# Fitting a minibinder to an aromatic helix

A helix studded with aromatic side chains poses an awkward chemical problem. Its rings are broad and greasy, yet tryptophan and tyrosine also carry polar groups that need a partner or access to water. A binder has to accommodate both. Here the helix belongs to a tRNA intron endonuclease catalytic domain-containing protein from Candidatus Marsarchaeota, and the binder is an 87-residue miniprotein.

The target sequence, which may be one domain of the protein: MSSTLKDFWSIYSIYADLTDQGKKVAYDDELGCILQIKGEKRGYVPLSYDRPLTLKALVEKAKKLEELGWIAVLAIVDEHGTVTYYSVNTRPPSLELLN

The starting binder: PPFSGLLPPLSREQAEVVLEAIAERVLEYFRELRDADSDRERRRILRRGRRLQELSDAVEEQPPSPEPIESDAELQAVIDRLLRAAQ

Predicted structure:
């Protein structure tokens, strides 16, 4: 039960942070994402610091958002409720960086 | 620390019941956020959720008691009181 609550608190923290920035957002419980409904079409994928996101799960969620017309953004919530945002690119990592 | 004086002694099992009640209330707040008409209403719901988060943290931080509440009816009254205090 407490891990389910941590998922809820991550979503709540992101929703609150985006609302404080003046963004118009809605939580979509089927996608498990927070969607920006005005301006840029960003979809925020929640990640709690204590529940690692597999690369496969991240890529699958990001691809689904992009197919639906949203730019995928990873929203990482730390143990204090602070949110950090990263744009997600579903392309493979650059081989130049790996070499 | 919010709620520190409001928590009675709870067994581990009783704390889990309280946490489940909190989770049910959070689901209600997500539904209210979906239906809210204004930024003022949404901010109000979000503030209530932060208070619930503080309550759940307080419940999880309290050590289990060897002398917990004795009855289910008293536990339900505690839950009702705590949820009201968190609004």

All structures and outcomes below are predictions from a structural model, plausible but unconfirmed by experiment.

The binder lays two helices against a target helix displaying L5, F8, W9, I11, Y12, Y15, A16 and T19. Nearby are the target's M1, S2 and K24, in loops, and Y27, on a strand. Each mutant is compared with the baseline, the best design up to that point, and every edit is made in the binder.

1. What happens when a serine beside tryptophan becomes valine? S56V edits the binder's second helix, where S56 lies against the target's W9 and hydrogen bonds to it. The modelled interface deteriorates, and the baseline stays. The mutant cannot be placed reliably on the target, so its contacts are unknown. Valine has no hydroxyl, and losing the polar partner for W9 is a plausible cause.

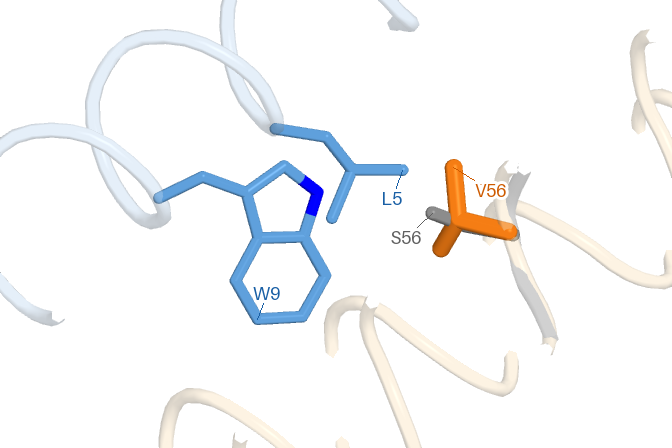
S56V near the target's L5 and W9, with the mutant laid onto the earlier pose, the old side chain gray, the new one orange and target residues blue. The close-ups each come from a single predicted structure, whose polar contacts are dashed; only those that persist from model to model count as bonds in the text.

2. How does a ring compare with leucine at position 19? L19F changes a first-helix residue that rests against the target's L5. This mutant outperforms the baseline in silico by a wide margin and replaces it. F19 keeps L5 and also reaches the target's M1, while the binder's E60 gains a hydrogen bond to the M1 backbone. The larger ring probably helps settle the target's N-terminus against the binder.

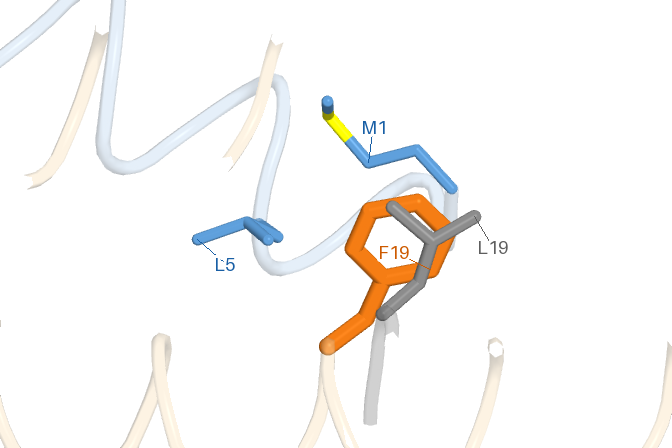
L19F beside the target's M1 and L5.

3. Can alanine stand in for leucine at position 46? L46A shortens a second-helix side chain that touches the target's Y12, A16 and T19, at a position whose backbone also hydrogen bonds to Y12. The modelled interface deteriorates sharply, and the edit is dropped. No dependable binding arrangement emerges. A lone methyl group presumably cannot cover the surface that leucine spans.

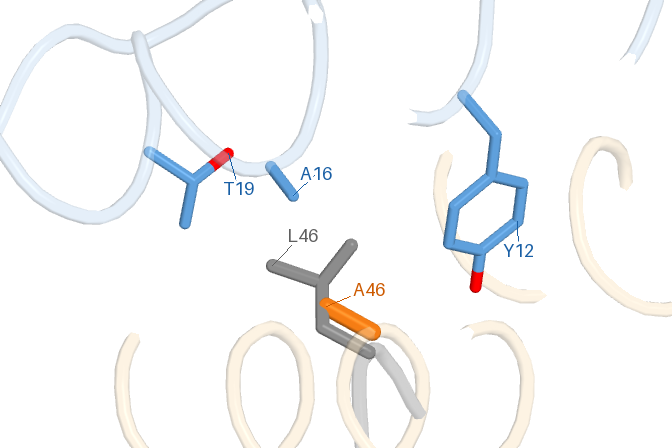
L46A with the target's Y12, A16 and T19.

4. What does a hydroxyl do on the ring at position 19? F19Y alters the phenylalanine lying against the target's M1 and L5. The mutant underperforms in silico, so F19 stays. Tyrosine keeps both contacts, and the binder's I22 and F30 pick up the target's W9 and Y27, respectively. However, the hydrogen bonds from S56 to W9 and from E60 to M1 disappear. Accommodating the hydroxyl may nudge these partners out of line.

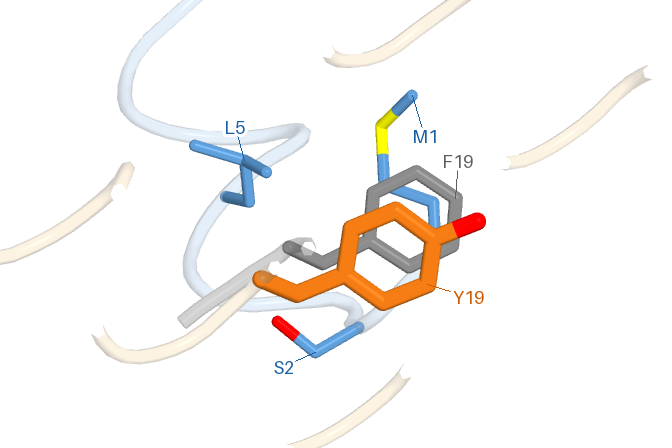
F19Y next to the target's M1, S2 and L5.

5. How does a short amide compare with glutamate at the target's N-terminus? E60N replaces a second-helix residue that touches the target's M1 and hydrogen bonds to its backbone. The modelled interface deteriorates, and E60 is retained. Asparagine still touches M1 but makes no hydrogen bond. It probably lacks the reach, and it also gives up a charge suited to a free amino terminus.

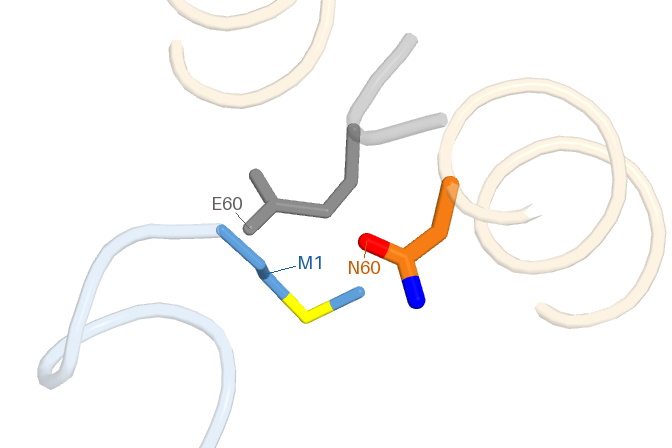
E60N beside the target's M1.

6. What comes of removing a positive charge that sits near another? R42I edits the second helix, where R42 lies close to the target's K24. In silico, the mutant underperforms and is set aside. The like-charge pairing is gone, but isoleucine only grazes the target's T19, and the distant bond between S56 and W9 is lost. Any relief of repulsion seems outweighed, perhaps because a β-branched residue suits a helix less well than arginine.

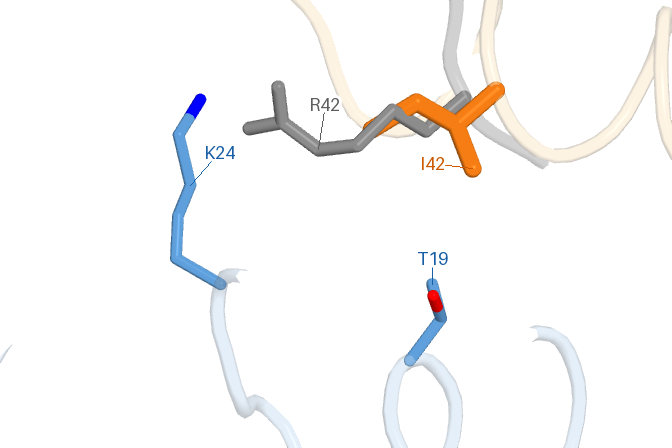
R42I with the target's T19 and K24.

7. Does position 50 prefer arginine or leucine? R50L changes a second-helix residue whose backbone hydrogen bonds to the target's Y12. The modelled interface deteriorates, leaving the baseline as it was. Leucine makes only glancing contact with Y12, which now bonds to the backbone of the binder's I45, while F30 gains the target's Y27. The edit may trade a well-solvated charge for a greasy group with little to cover.

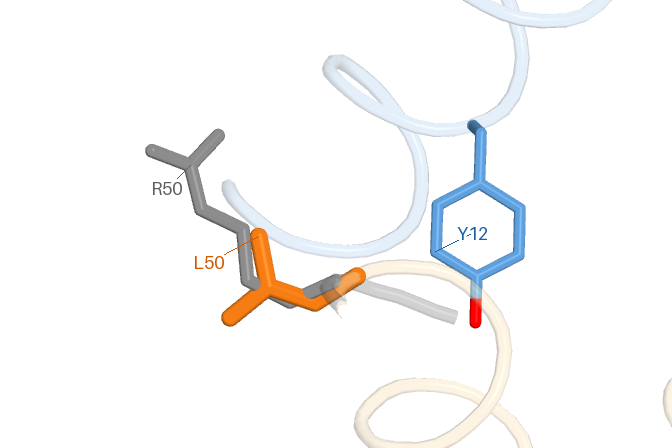
R50L near the target's Y12.

8. How does the edge of the site respond to a charge reversal? E16K alters a first-helix glutamate that just brushes the target's M1 and S2. The mutant underperforms badly in silico and is discarded. Lysine finds no lasting partner, and S56 loses its bond to W9. So faint a contact hardly explains so large an effect, though placing a positive charge near the target's amino terminus could contribute.

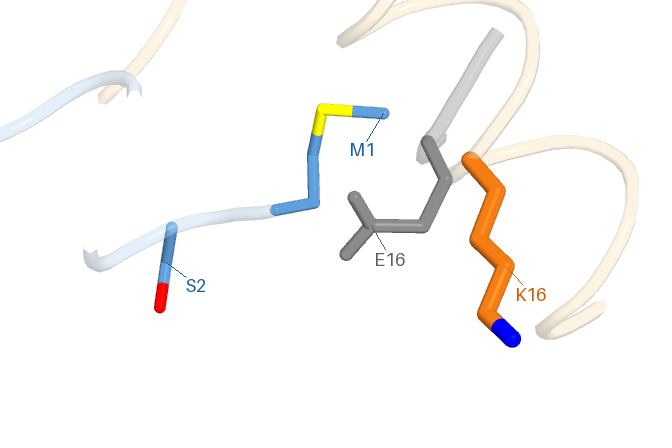
E16K near the target's M1 and S2.

9. What if position 22 becomes small and polar? I22S replaces a first-helix isoleucine that leans on the target's L5. The modelled interface deteriorates severely, so I22 remains. The prediction no longer settles on a trustworthy complex. Serine probably leaves L5 poorly covered and may also weaken the binder's own packing.

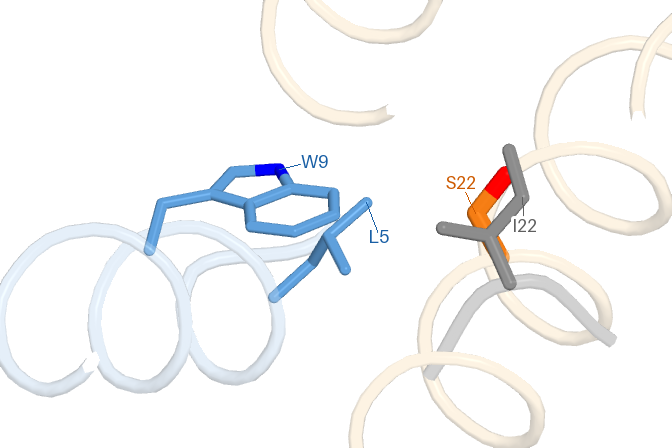
I22S with the target's L5 and W9.

10. What happens when a glycine acquires a long side chain? G49M edits the second helix, where G49 has only faint contact with the target's W9 and Y12. The modelled interface improves, and this mutant becomes the baseline. M49 lies against Y12, and the binder's F30 gains the target's Y27, although the R50 backbone loses its bond to Y12. Flexible methionine likely fills vacant space beside the ring, and it also favors a helix more than glycine does.

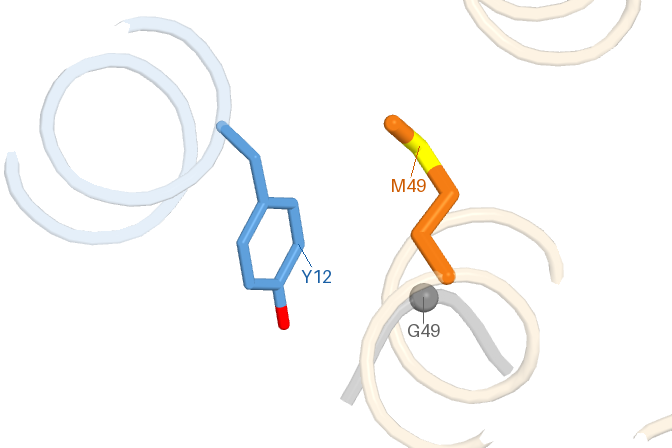
G49M beside the target's Y12.

11. With M49 present, how does leucine fare at position 19? F19L removes the ring that touches the target's M1 and L5. The mutant underperforms in silico by a large margin, and F19 is kept. Leucine reaches only L5, and F30 loses Y27. Phenylalanine has now beaten leucine in two backgrounds, supporting the idea that bridging M1 and L5 matters.

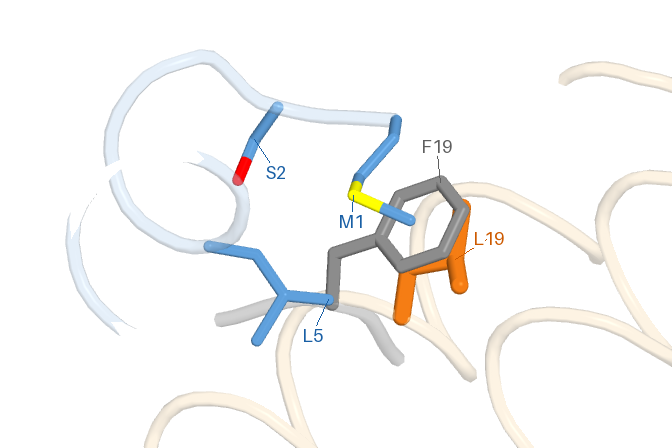
F19L with the target's M1, S2 and L5.

12. Can a flexible chain do the work of the ring at position 30? F30M changes a first-helix residue nestled among the target's F8, I11, Y12 and Y27. The modelled interface deteriorates greatly, and the baseline holds. Methionine keeps only I11 and Y27, and the binder shifts, losing the L46 backbone bond to Y12 and the packing of E60 against M1. A broad, rigid ring appears to fix the binder's position among these aromatics.

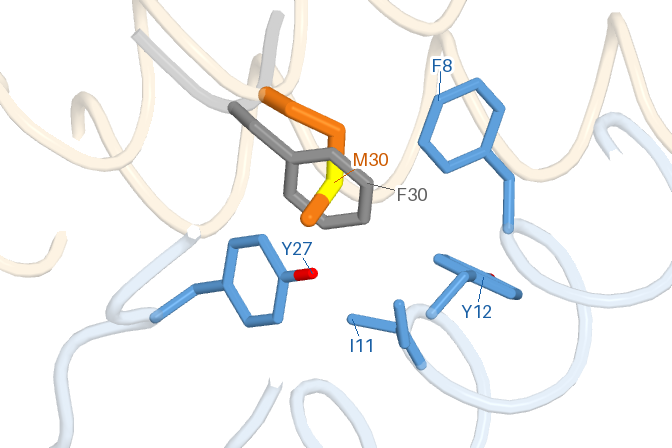
F30M among the target's F8, I11, Y12 and Y27.

13. How does valine compare with leucine at position 46? L46V shortens a residue that now touches the target's Y12, Y15 and T19 and bonds to Y12 through its backbone. The mutant falls far short of the baseline in silico, so L46 stays. Valine merely skims Y12 and Y15, and the hydrogen bond is gone. Together with the alanine result, this suggests that the position needs leucine's reach as well as its greasiness.

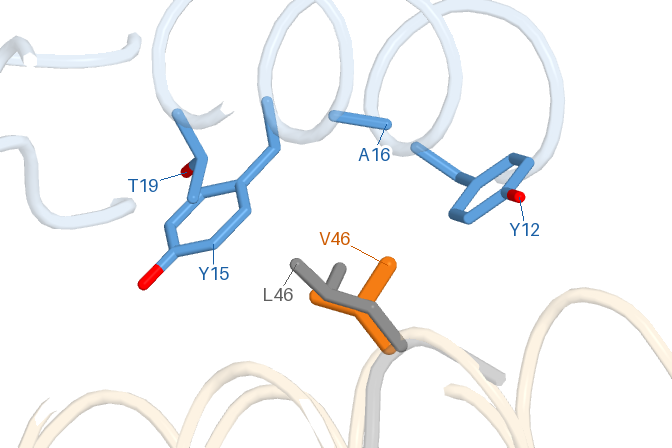
L46V with the target's Y12, Y15, A16 and T19.

14. What does a smaller side chain do opposite the target's F8? L27A trims a first-helix leucine that rests on that ring. The mutant outperforms the baseline in silico and takes its place. Alanine still contacts F8, and the only loss is E60's packing against M1, with their hydrogen bond intact. No new contact explains the gain, but a methyl group may let F8 sit more comfortably.

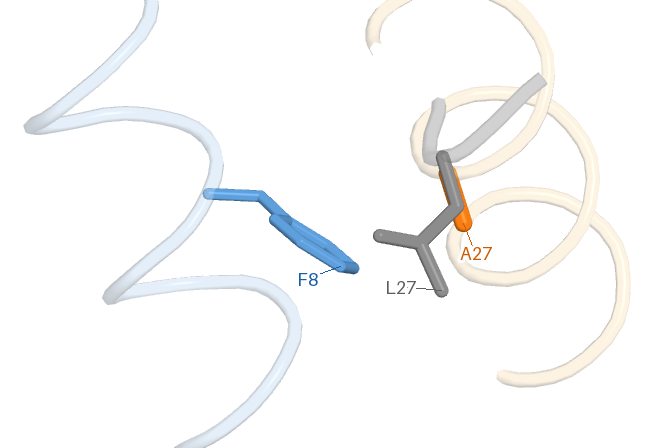
L27A beside the target's F8.

15. What about a larger side chain one position earlier? V26L enlarges a first-helix valine touching the target's F8 and W9. The modelled interface deteriorates, and V26 is retained. Leucine touches the same rings and E60 again lies against M1, but the hydrogen bonds from E60 to M1 and from the L46 backbone to Y12 both vanish. The added bulk may shift the helices slightly out of register.

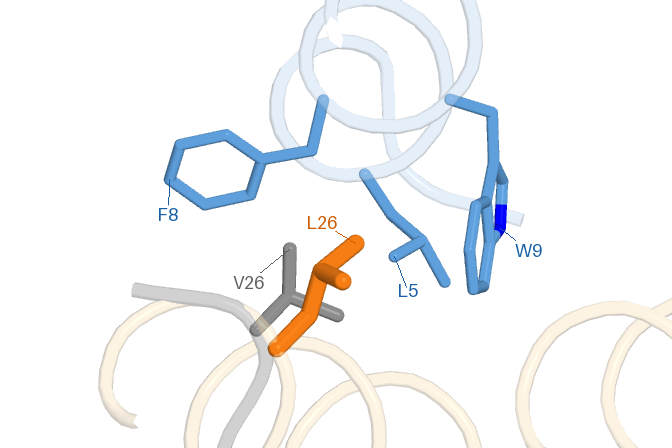
V26L near the target's L5, F8 and W9.

16. Does an amide or a thioether better suit position 53? Q53M replaces a second-helix glutamine lying against the target's W9 and Y12. In silico, the mutant underperforms heavily and is dropped. Methionine touches both rings, but the L46 backbone bond to Y12 is lost. The contacts say little about why the penalty is so large, though a polar tip may suit the edges of these rings.

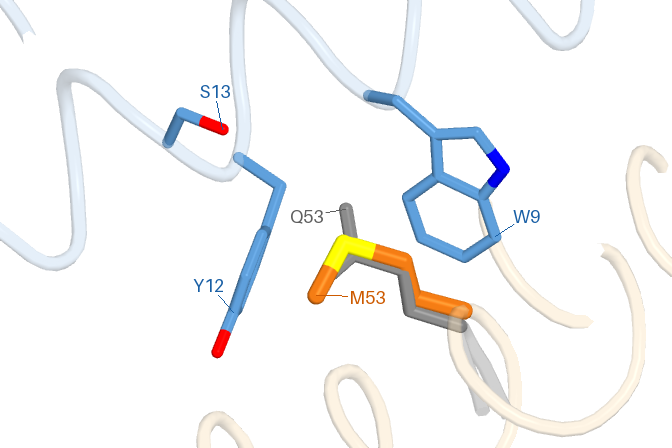
Q53M with the target's W9, Y12 and S13.

17. Does the length of an acidic loop residue matter? D37E edits the loop between the two interface helices, where D37 has no persistent contact with the target. The modelled interface is essentially unchanged, and the baseline stays. Glutamate finds no partner either, as seems reasonable for a swap that preserves charge away from the target.

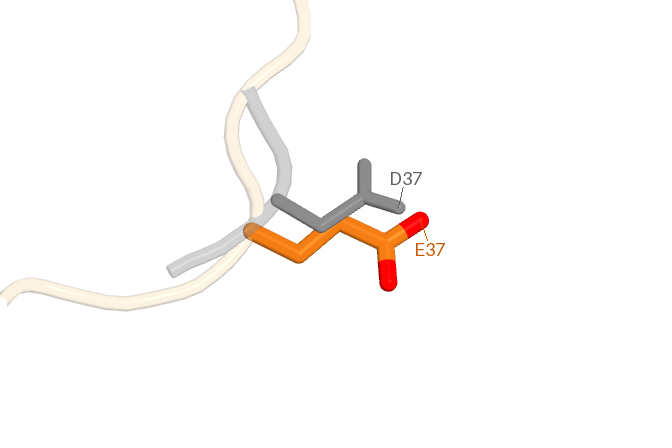
D37E, with no target residue close enough to be drawn.

18. How does methionine compare with leucine against the target's Y15? L33M changes the first-helix residue that meets this ring. The mutant underperforms in silico, and L33 remains. Methionine still touches Y15 and the binder's I22 gains the target's W9, but the L46 backbone again loses its bond to Y12. Leucine's branched shape may hold this end of the interface more steadily.

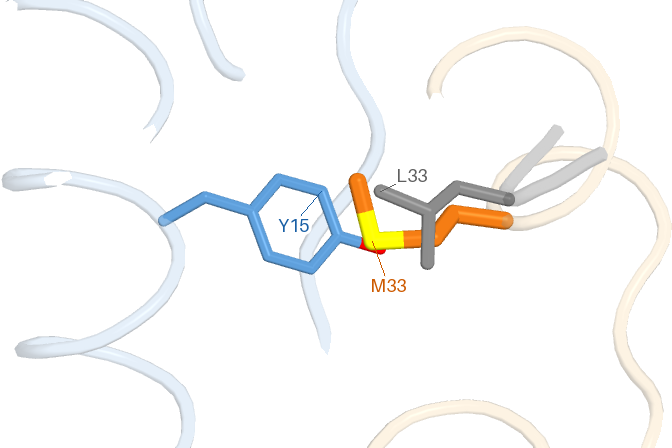
L33M beside the target's Y15.

The best design overall carries L19F, G49M and L27A. It far outperforms the starting binder in silico, and its interface is predicted with confidence.

Its sequence: PPFSGLLPPLSREQAEVVFEAIAERVAEYFRELRDADSDRERRRILRRMRRLQELSDAVEEQPPSPEPIESDAELQAVIDRLLRAAQ

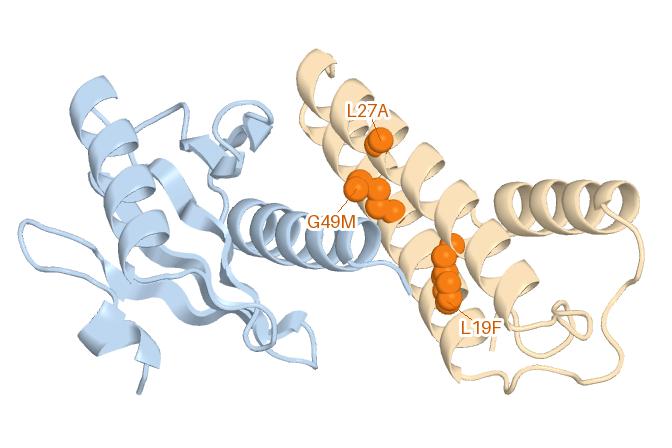
The whole final complex, with the target pale blue, the binder pale orange and the side chains that differ from the start shown as orange spheres.

So what does this target want? Along the binder's first helix, the predictions favor closely fitted nonpolar side chains: phenylalanine at 19 to bridge the target's M1 and L5, isoleucine at 22 against L5, and phenylalanine at 30 among F8, I11, Y12 and Y27. Opposite F8 they favor compact residues, valine at 26 and alanine at 27, with leucine at 33 to meet Y15.

On the second helix, they favor leucine at 46 and methionine at 49 around the target's Y12, with polar residues farther along: glutamine at 53 beside W9 and Y12, and serine at 56 bonding to W9. Glutamates at binder positions 16 and 60 both bond to the M1 backbone in the best design. The binder's D39 also forms a salt bridge with the target's K24, though no mutant tests its value.

The predictions argue against shrinking binder residues 19, 22 or 46, adding a hydroxyl to F19, giving up the ring at 30, enlarging 26 or placing a positive charge at 16. They also discourage adding grease indiscriminately: a hydrophobic side chain helps in place of glycine 49, but those tried in place of the polar residues at 42, 50, 53 and 56 all worsen the modelled interface.